Designing a minibinder against fatty acid-binding protein 9

The binder covered a patch of simian fatty acid-binding protein 9 made up of a largely hydrophobic helical face and the loops and strands beside it.

Target sequence: MVEPFLGTWKLVSSENFEDYMKELGVNFAARNMAGLVKPTVTISVDGKMMTIRTESSFQDTKISFKLGEEFDETTADNRKVKSTITLENGSMIHVQKWLGKETTIKRKIVDEKMVVECKMNNIVSTRIYEKV

Starting binder sequence: SREAERNAVIDRYVYRMLPIIRRAKREGKSDEELLRELKREVRAFFASISPEDRKDLSYIARFIKRFHEVNIREIGRTYKGVMFRLMLKRDSLL

The predicted pose of the binder on its target:
Amino acid sequence: MVEPFLGTWKLVSSENFEDYMKELGVNFAARNMAGLVKPTVTISVDGKMMTIRTESSFQDTKISFKLGEEFDETTADNRKVKSTITLENGSMIHVQKWLGKETTIKRKIVDEKMVVECKMNNIVSTRIYEKV
Amino acid sequence: SREAERNAVIDRYVYRMLPIIRRAKREGKSDEELLRELKREVRAFFASISPEDRKDLSYIARFIKRFHEVNIREIGRTYKGVMFRLMLKRDSLL
């Protein structure tokens, strides 16, 4: 069920995101710049097409997709990836693949907050959003 | 103090970027043209500091934070993303 994820969410806490970005290969300067913002994420659906829009003071991104169908994505850190987003046990699982590498962004709702776990190799970052 | 002097160097270069951004808005410059001009200022900052300061990650982070604090409002919606793109593109000085 995607309904719990729908709406507009604001970042309220972030743990280990620096190390996650480092594992992705994001340079020091870009990691520091990214760490300065608390983005707003809007998740919506129209028919089978889902949209996740991320907005901040210095950058906006948007992806549109159908669950279970692979799509091309250019990430905020400028990776060209193949992405698939699925629902598994109440979690929205976003897998990005590029150059033989893989990262997973797992979104779940816990106590009315959206908990986002970003995993690359052995590195896990946890970012928590609250509904606005 | 030494830290005050180091902060003054940061502000010298960071504040030089404001009129650059304002002129870019006034003249309708593209994101790429503005990015090129701001890269020049970042290179000048790095050229102005010692080799030891270039390797001081806390000092470089201070520059980045101050750069954002001072210039983000002027960047605004018109040039949204240019500051982050500047940091994503690796120069020999970053």

The binder's fourth helix lay along target Phe28, Ala29, Asn32, Met33 and Leu36, while its fifth reached from target Asn27 to the segment between Ser56 and Asp60. Nothing was measured in a laboratory: all structures and effects on binding were computed. Each step mutated the best binder so far, called the template, and was compared with it.

1. Ile72Thr + Lys80Ile. Ile72 had rested on target Ser57. Lys80 had hydrogen-bonded to the target's Ser56 backbone, touched Phe58 and Gln59, and formed a salt bridge with Asp60. The modelled interface deteriorated sharply, leaving no reliable pose. Isoleucine cannot form a salt bridge, a plausible cause, although the smaller, more polar Thr72 may have contributed.

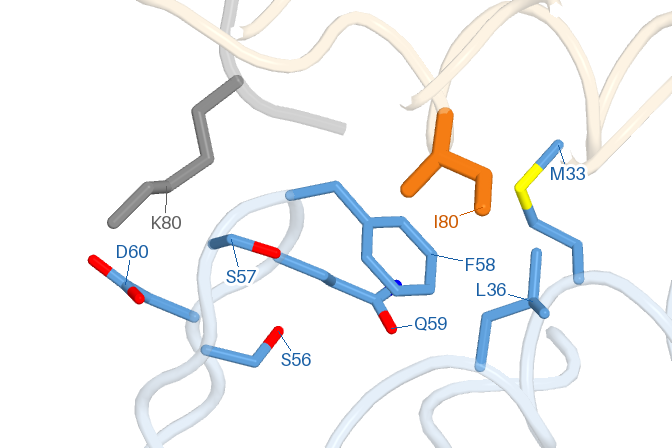
Lys80Ile overlaid on the template's pose near target Ser56, Phe58 and Asp60, with the old side chain gray, the new one orange and target residues blue. Only one of the repeated predictions is pictured each time, with dashes for its possible hydrogen bonds; the text follows the consensus of the predictions, so the two can differ.

2. Ile72Leu + Met87Val. Ile72 had contacted target Ser57, while Met87 had covered target Ala29, Ala30 and Met33 and made a backbone hydrogen bond with Asn27. The pair was predicted to impair binding, and the binder's placement became uncertain. Short, branched valine may lack methionine's reach.

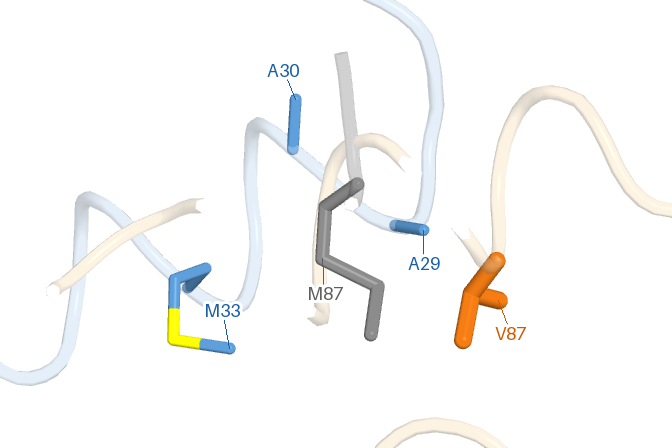
Met87Val overlaid on the template's pose near target Ala29, Ala30 and Met33.

3. Ile64Ser + Met87Tyr. Ile64 had sat among target Phe28, Ala29, Asn32 and Met33, sharing Ala29 and Met33 with Met87. The calculation strongly disfavored the variant and could not place it with confidence. Serine removed hydrophobic surface, and a rigid tyrosine may have fitted poorly where methionine could flex.

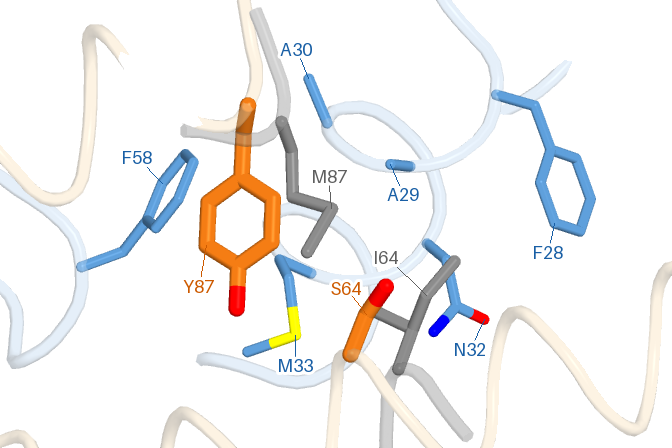
Met87Tyr and Ile64Ser with target Phe28, Ala29, Asn32 and Met33.

4. Phe67Ala + Met87Ala. Both original side chains had leaned on target Met33. The modelled interaction became much weaker, with no dependable pose. Trimming both to methyl groups probably left that methionine poorly covered.

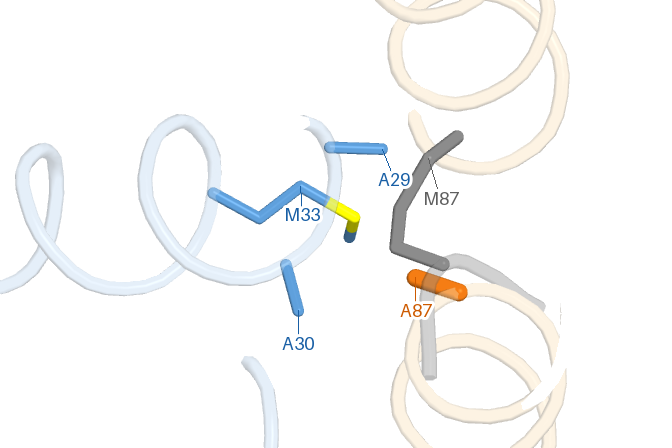
Met87Ala with target Ala29, Ala30 and Met33.

5. Ile60Phe + His68Thr. Ile60 had touched target Phe28, and His68 had lain across target Met33 and Leu36. Predicted binding suffered badly, and the arrangement of the complex was unresolved. Threonine may have been too short to replace the ring, or phenylalanine too bulky.

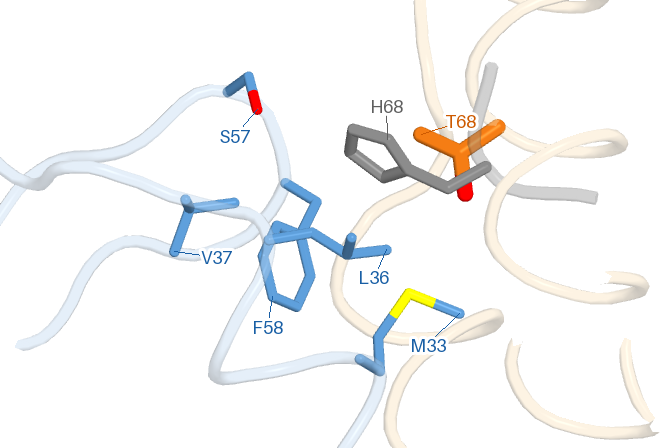
His68Thr overlaid on the template's pose near target Met33, Leu36 and Val37.

6. Leu57Met + Leu88Phe. Leu57 had met target Phe28, while Leu88 had touched target Asp77 and made a backbone hydrogen bond with Asn27. The modelled interface deteriorated. Both replacements were hydrophobic, so shape may have mattered, but without a trustworthy pose the cause remained open.

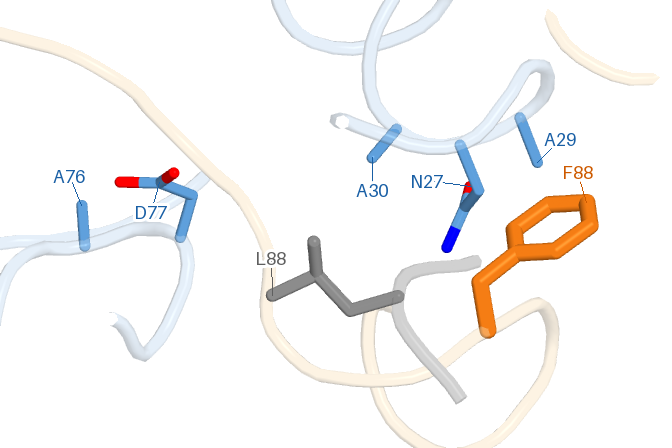
Leu88Phe with target Asn27, Ala76 and Asp77.

7. Ala61Val + Gly81Asp. Ala61 had grazed target Phe28 and Asn32, and Gly81 had shared a backbone-to-backbone hydrogen bond with target Phe58. The pair was strongly disfavored by the calculation, which found no convincing placement. Adding a charged side chain where the backbones met could have forced them apart, and valine may also have been crowded.

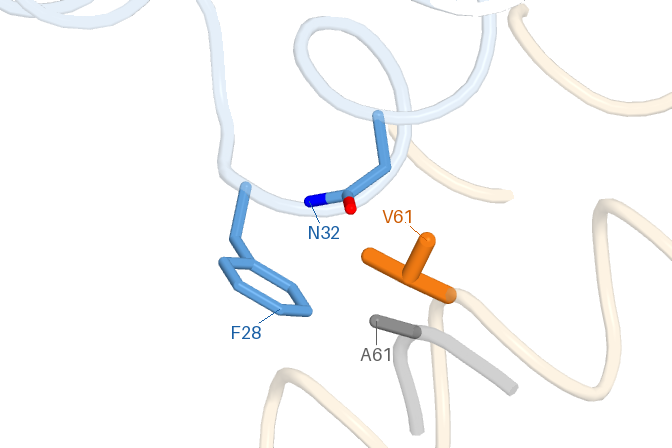
Ala61Val overlaid on the template's pose near target Phe28 and Asn32.

8. Met83Leu + Arg90Leu. Met83 had only brushed target Met33, and Arg90 had lain against target Asn27. The modelled interface improved greatly, and this variant became the template. Leu83 now nestled against Met33, while Leu90 contacted target Ala29. Both leucines plausibly suited the nonpolar helical face, though their contributions could not be separated.

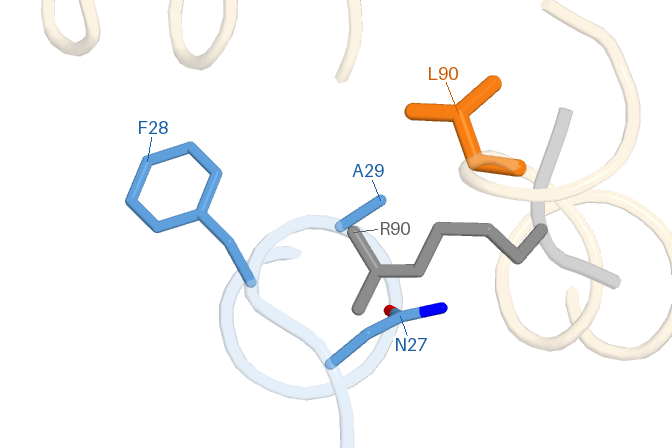
Arg90Leu with target Asn27, Phe28 and Ala29.

9. His68Tyr + Lys89Glu. His68 had covered target Met33 and Leu36, whereas Lys89 had scarcely reached target Asn27. The pair was predicted to improve binding and was carried forward. Tyr68 kept histidine's contacts, extended to target Val37 and hydrogen-bonded to target Ser57, as a longer ring with a hydroxyl tip could. Glu89 made no lasting contact, so tyrosine seemed the likelier contributor, but an effect of the charge reversal could not be excluded.

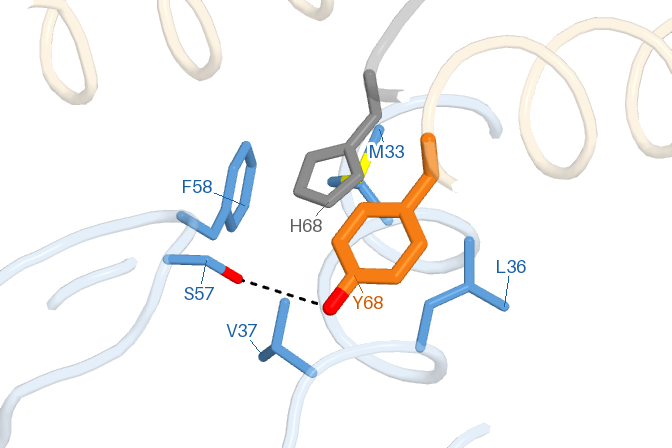
His68Tyr with target Met33, Leu36, Val37 and Ser57.

10. Val9Leu. Val9, in the binder's first helix, had made no persistent contact with the target. The modelled interaction became weaker. Leu9 made none either, so the contacts offered no explanation; the binder's internal packing may have been disturbed.

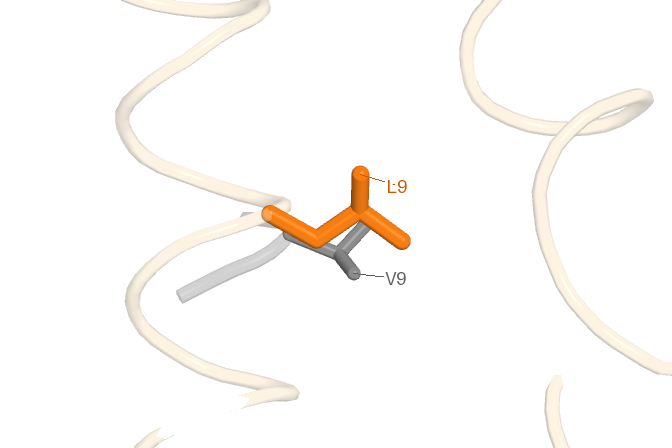
Val9Leu, with no target residue near enough to be drawn.

11. Leu83Tyr. In the template, Leu83 bridged target Met33 and Phe58. This single mutation was predicted to impair binding severely. Tyr83 retained Met33 but lost Phe58, suggesting that a large, flat ring fitted between them less well than leucine.

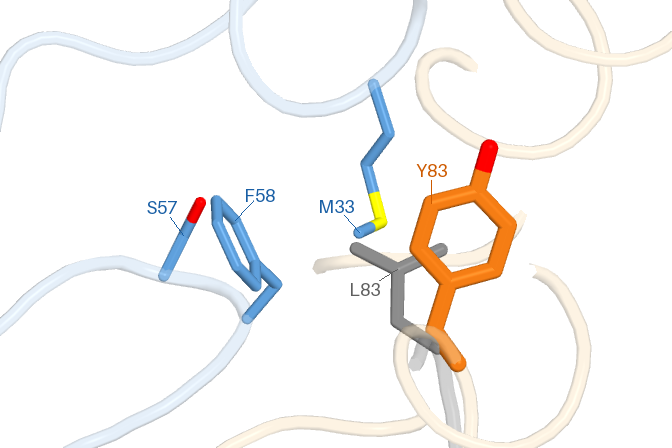
Leu83Tyr with target Met33, Ser57 and Phe58.

12. Leu83Glu + Asp91Asn. Leu83 had spanned target Met33 and Phe58. Asp91 had touched target Asn27 and Ala29 and hydrogen-bonded to the backbone of Phe28, Ala29 and Ala30. The modelled interface deteriorated markedly. Glu83 reached only Phe58, Asn91 kept only Asn27 and the bond to Phe28, and binder Ala61 lost its contact with Phe28. A charge between hydrophobic residues was probably costly, though either mutation could have contributed.

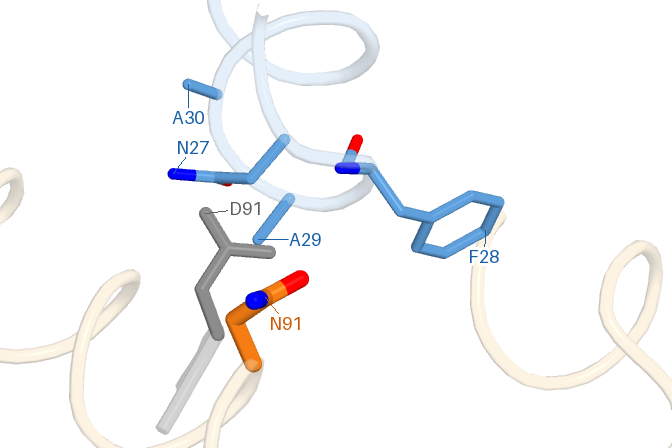
Asp91Asn with target Asn27, Phe28, Ala29 and Ala30.

13. Leu83Gly + Phe84Ser. Both original residues had pressed against target Phe58, with Leu83 also on Met33 and Phe84 on Gln59. The calculation disfavored the change. Neither replacement held a steady contact and the binder adopted a different pose, presumably because its hydrophobic grip on Phe58 had loosened.

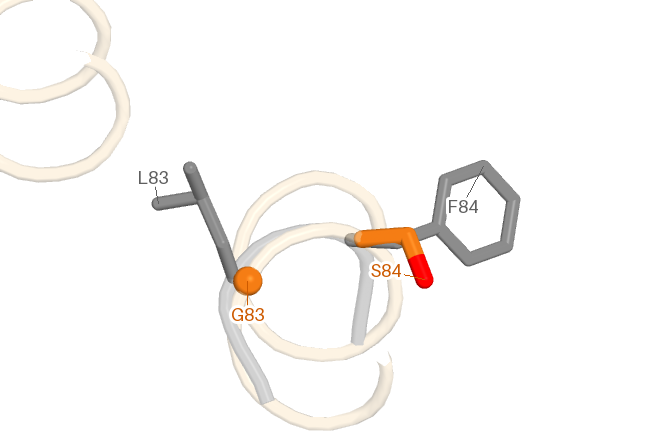
Phe84Ser and Leu83Gly, with the old binder overlaid on the new pose and no target residue near enough to be drawn.

14. Ile60Leu + Leu83Phe. Ile60 had rested on target Phe28, and Leu83 on target Met33 and Phe58. Predicted binding weakened. Leu60 only skimmed Phe28, and Phe83, like tyrosine before it, kept Met33 but lost Phe58. Side-chain shape seemed to matter, although the loss could not be assigned to either position.

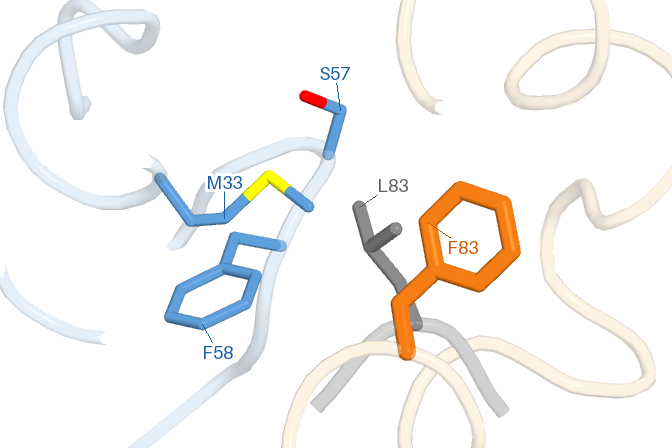
Leu83Phe with target Met33, Ser57 and Phe58.

15. Leu57Phe. Leu57 had lain against target Phe28. The modelled interaction was essentially unchanged, and the template was retained. Phe57 made the same contact, so this position apparently accepted either hydrophobic side chain.

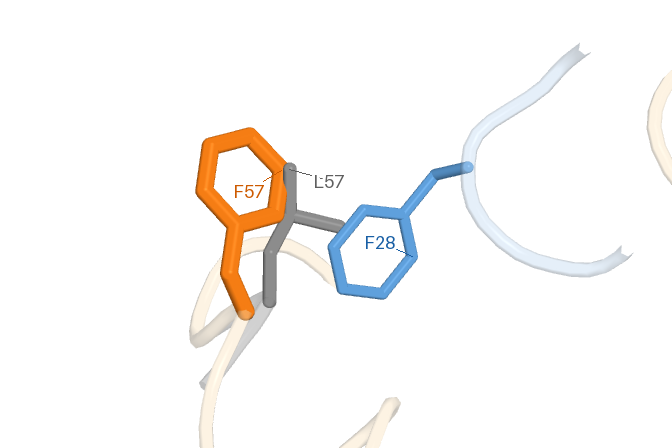
Leu57Phe with target Phe28.

16. Lys80Asn + Asp91His. Lys80 had bonded to target Asp60 and the Ser56 backbone, and Asp91 to the target backbone from Phe28 to Ala30. The modelled interaction became far weaker, and no credible pose emerged. Short, neutral asparagine could not supply the salt bridge, and histidine's ring may have fitted poorly against the backbone.

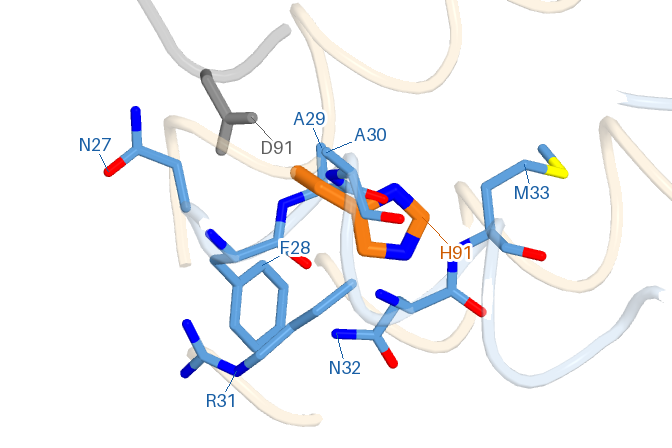
Asp91His overlaid on the template's pose near target Asn27, Phe28, Ala29 and Ala30.

17. Asp91Gln. Asp91 had touched target Asn27 and Ala29 while hydrogen-bonding to the backbone of Phe28, Ala29 and Ala30. The mutation was favored by the calculation and entered the template. Gln91 kept the Asn27 contact and the bonds to Phe28 and Ala29, but not Ala30, so the contacts did not explain the gain. A longer, neutral side chain may have reached the backbone more comfortably.

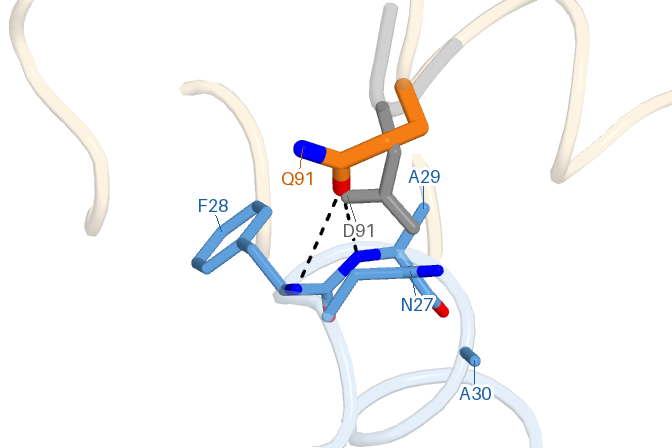
Asp91Gln with target Asn27, Phe28, Ala29 and Ala30.

18. Leu57Glu + Met87Lys. Leu57 had contacted target Phe28, and Met87 had filled the space among target Ala29, Met33 and Phe58. The pair was predicted to impair binding greatly, and the binder could not be positioned reliably. Both mutations put charges against nonpolar surface, which probably offered little compensation for the water they would have to shed.

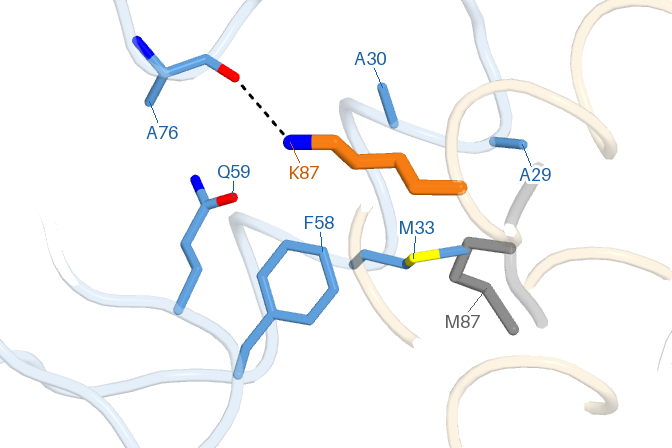
Met87Lys with target Ala29, Met33 and Phe58.

The best design came from step 17 and carried His68Tyr + Met83Leu + Lys89Glu + Arg90Leu + Asp91Gln. Its interface was modelled with confidence, and its predicted binding was far better than that of the starting binder.

Final binder sequence: SREAERNAVIDRYVYRMLPIIRRAKREGKSDEELLRELKREVRAFFASISPEDRKDLSYIARFIKRFYEVNIREIGRTYKGVLFRLMLELQSLL

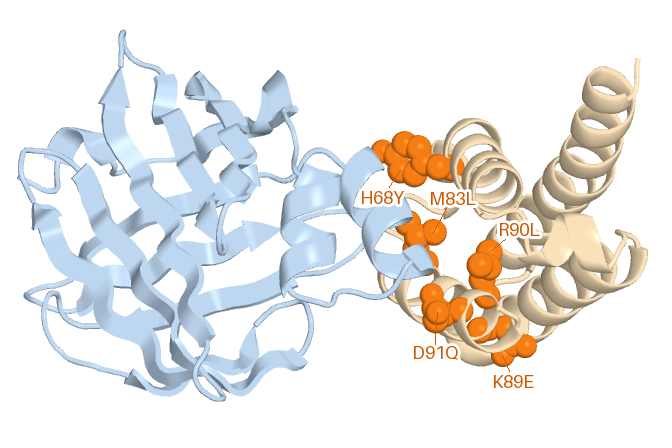
The final complex, with the target pale blue, the binder pale orange and the side chains that differ from the start shown as orange spheres.

The predictions favored close hydrophobic packing around target Met33 and Phe58. On the binder, this meant leucine at 83, flexible methionine at 87 and phenylalanine at 84, with Tyr68 extending across target Met33, Leu36 and Val37. Binder Ile64 covered target Ala29 and Asn32, while Leu57, Ile60, Ala61 and Leu94 gathered around target Phe28; phenylalanine served about as well at 57. Leu90 arrived with the largest gain but was not among the final contacts.

At the polar edges, the calculations favored keeping binder Lys80 opposite target Asp60 and placing glutamine at 91 to hydrogen-bond with the target's Phe28 and Ala29 backbone. They disfavored aromatic rings at 83, charges on the hydrophobic patch, shortened central side chains and replacement of Lys80, Gly81 or Met87. Most of these warnings came from paired mutations and were therefore less certain than the preferences isolated singly: leucine over tyrosine at 83, glutamine over aspartate at 91 and, away from the interface, valine over leucine at 9.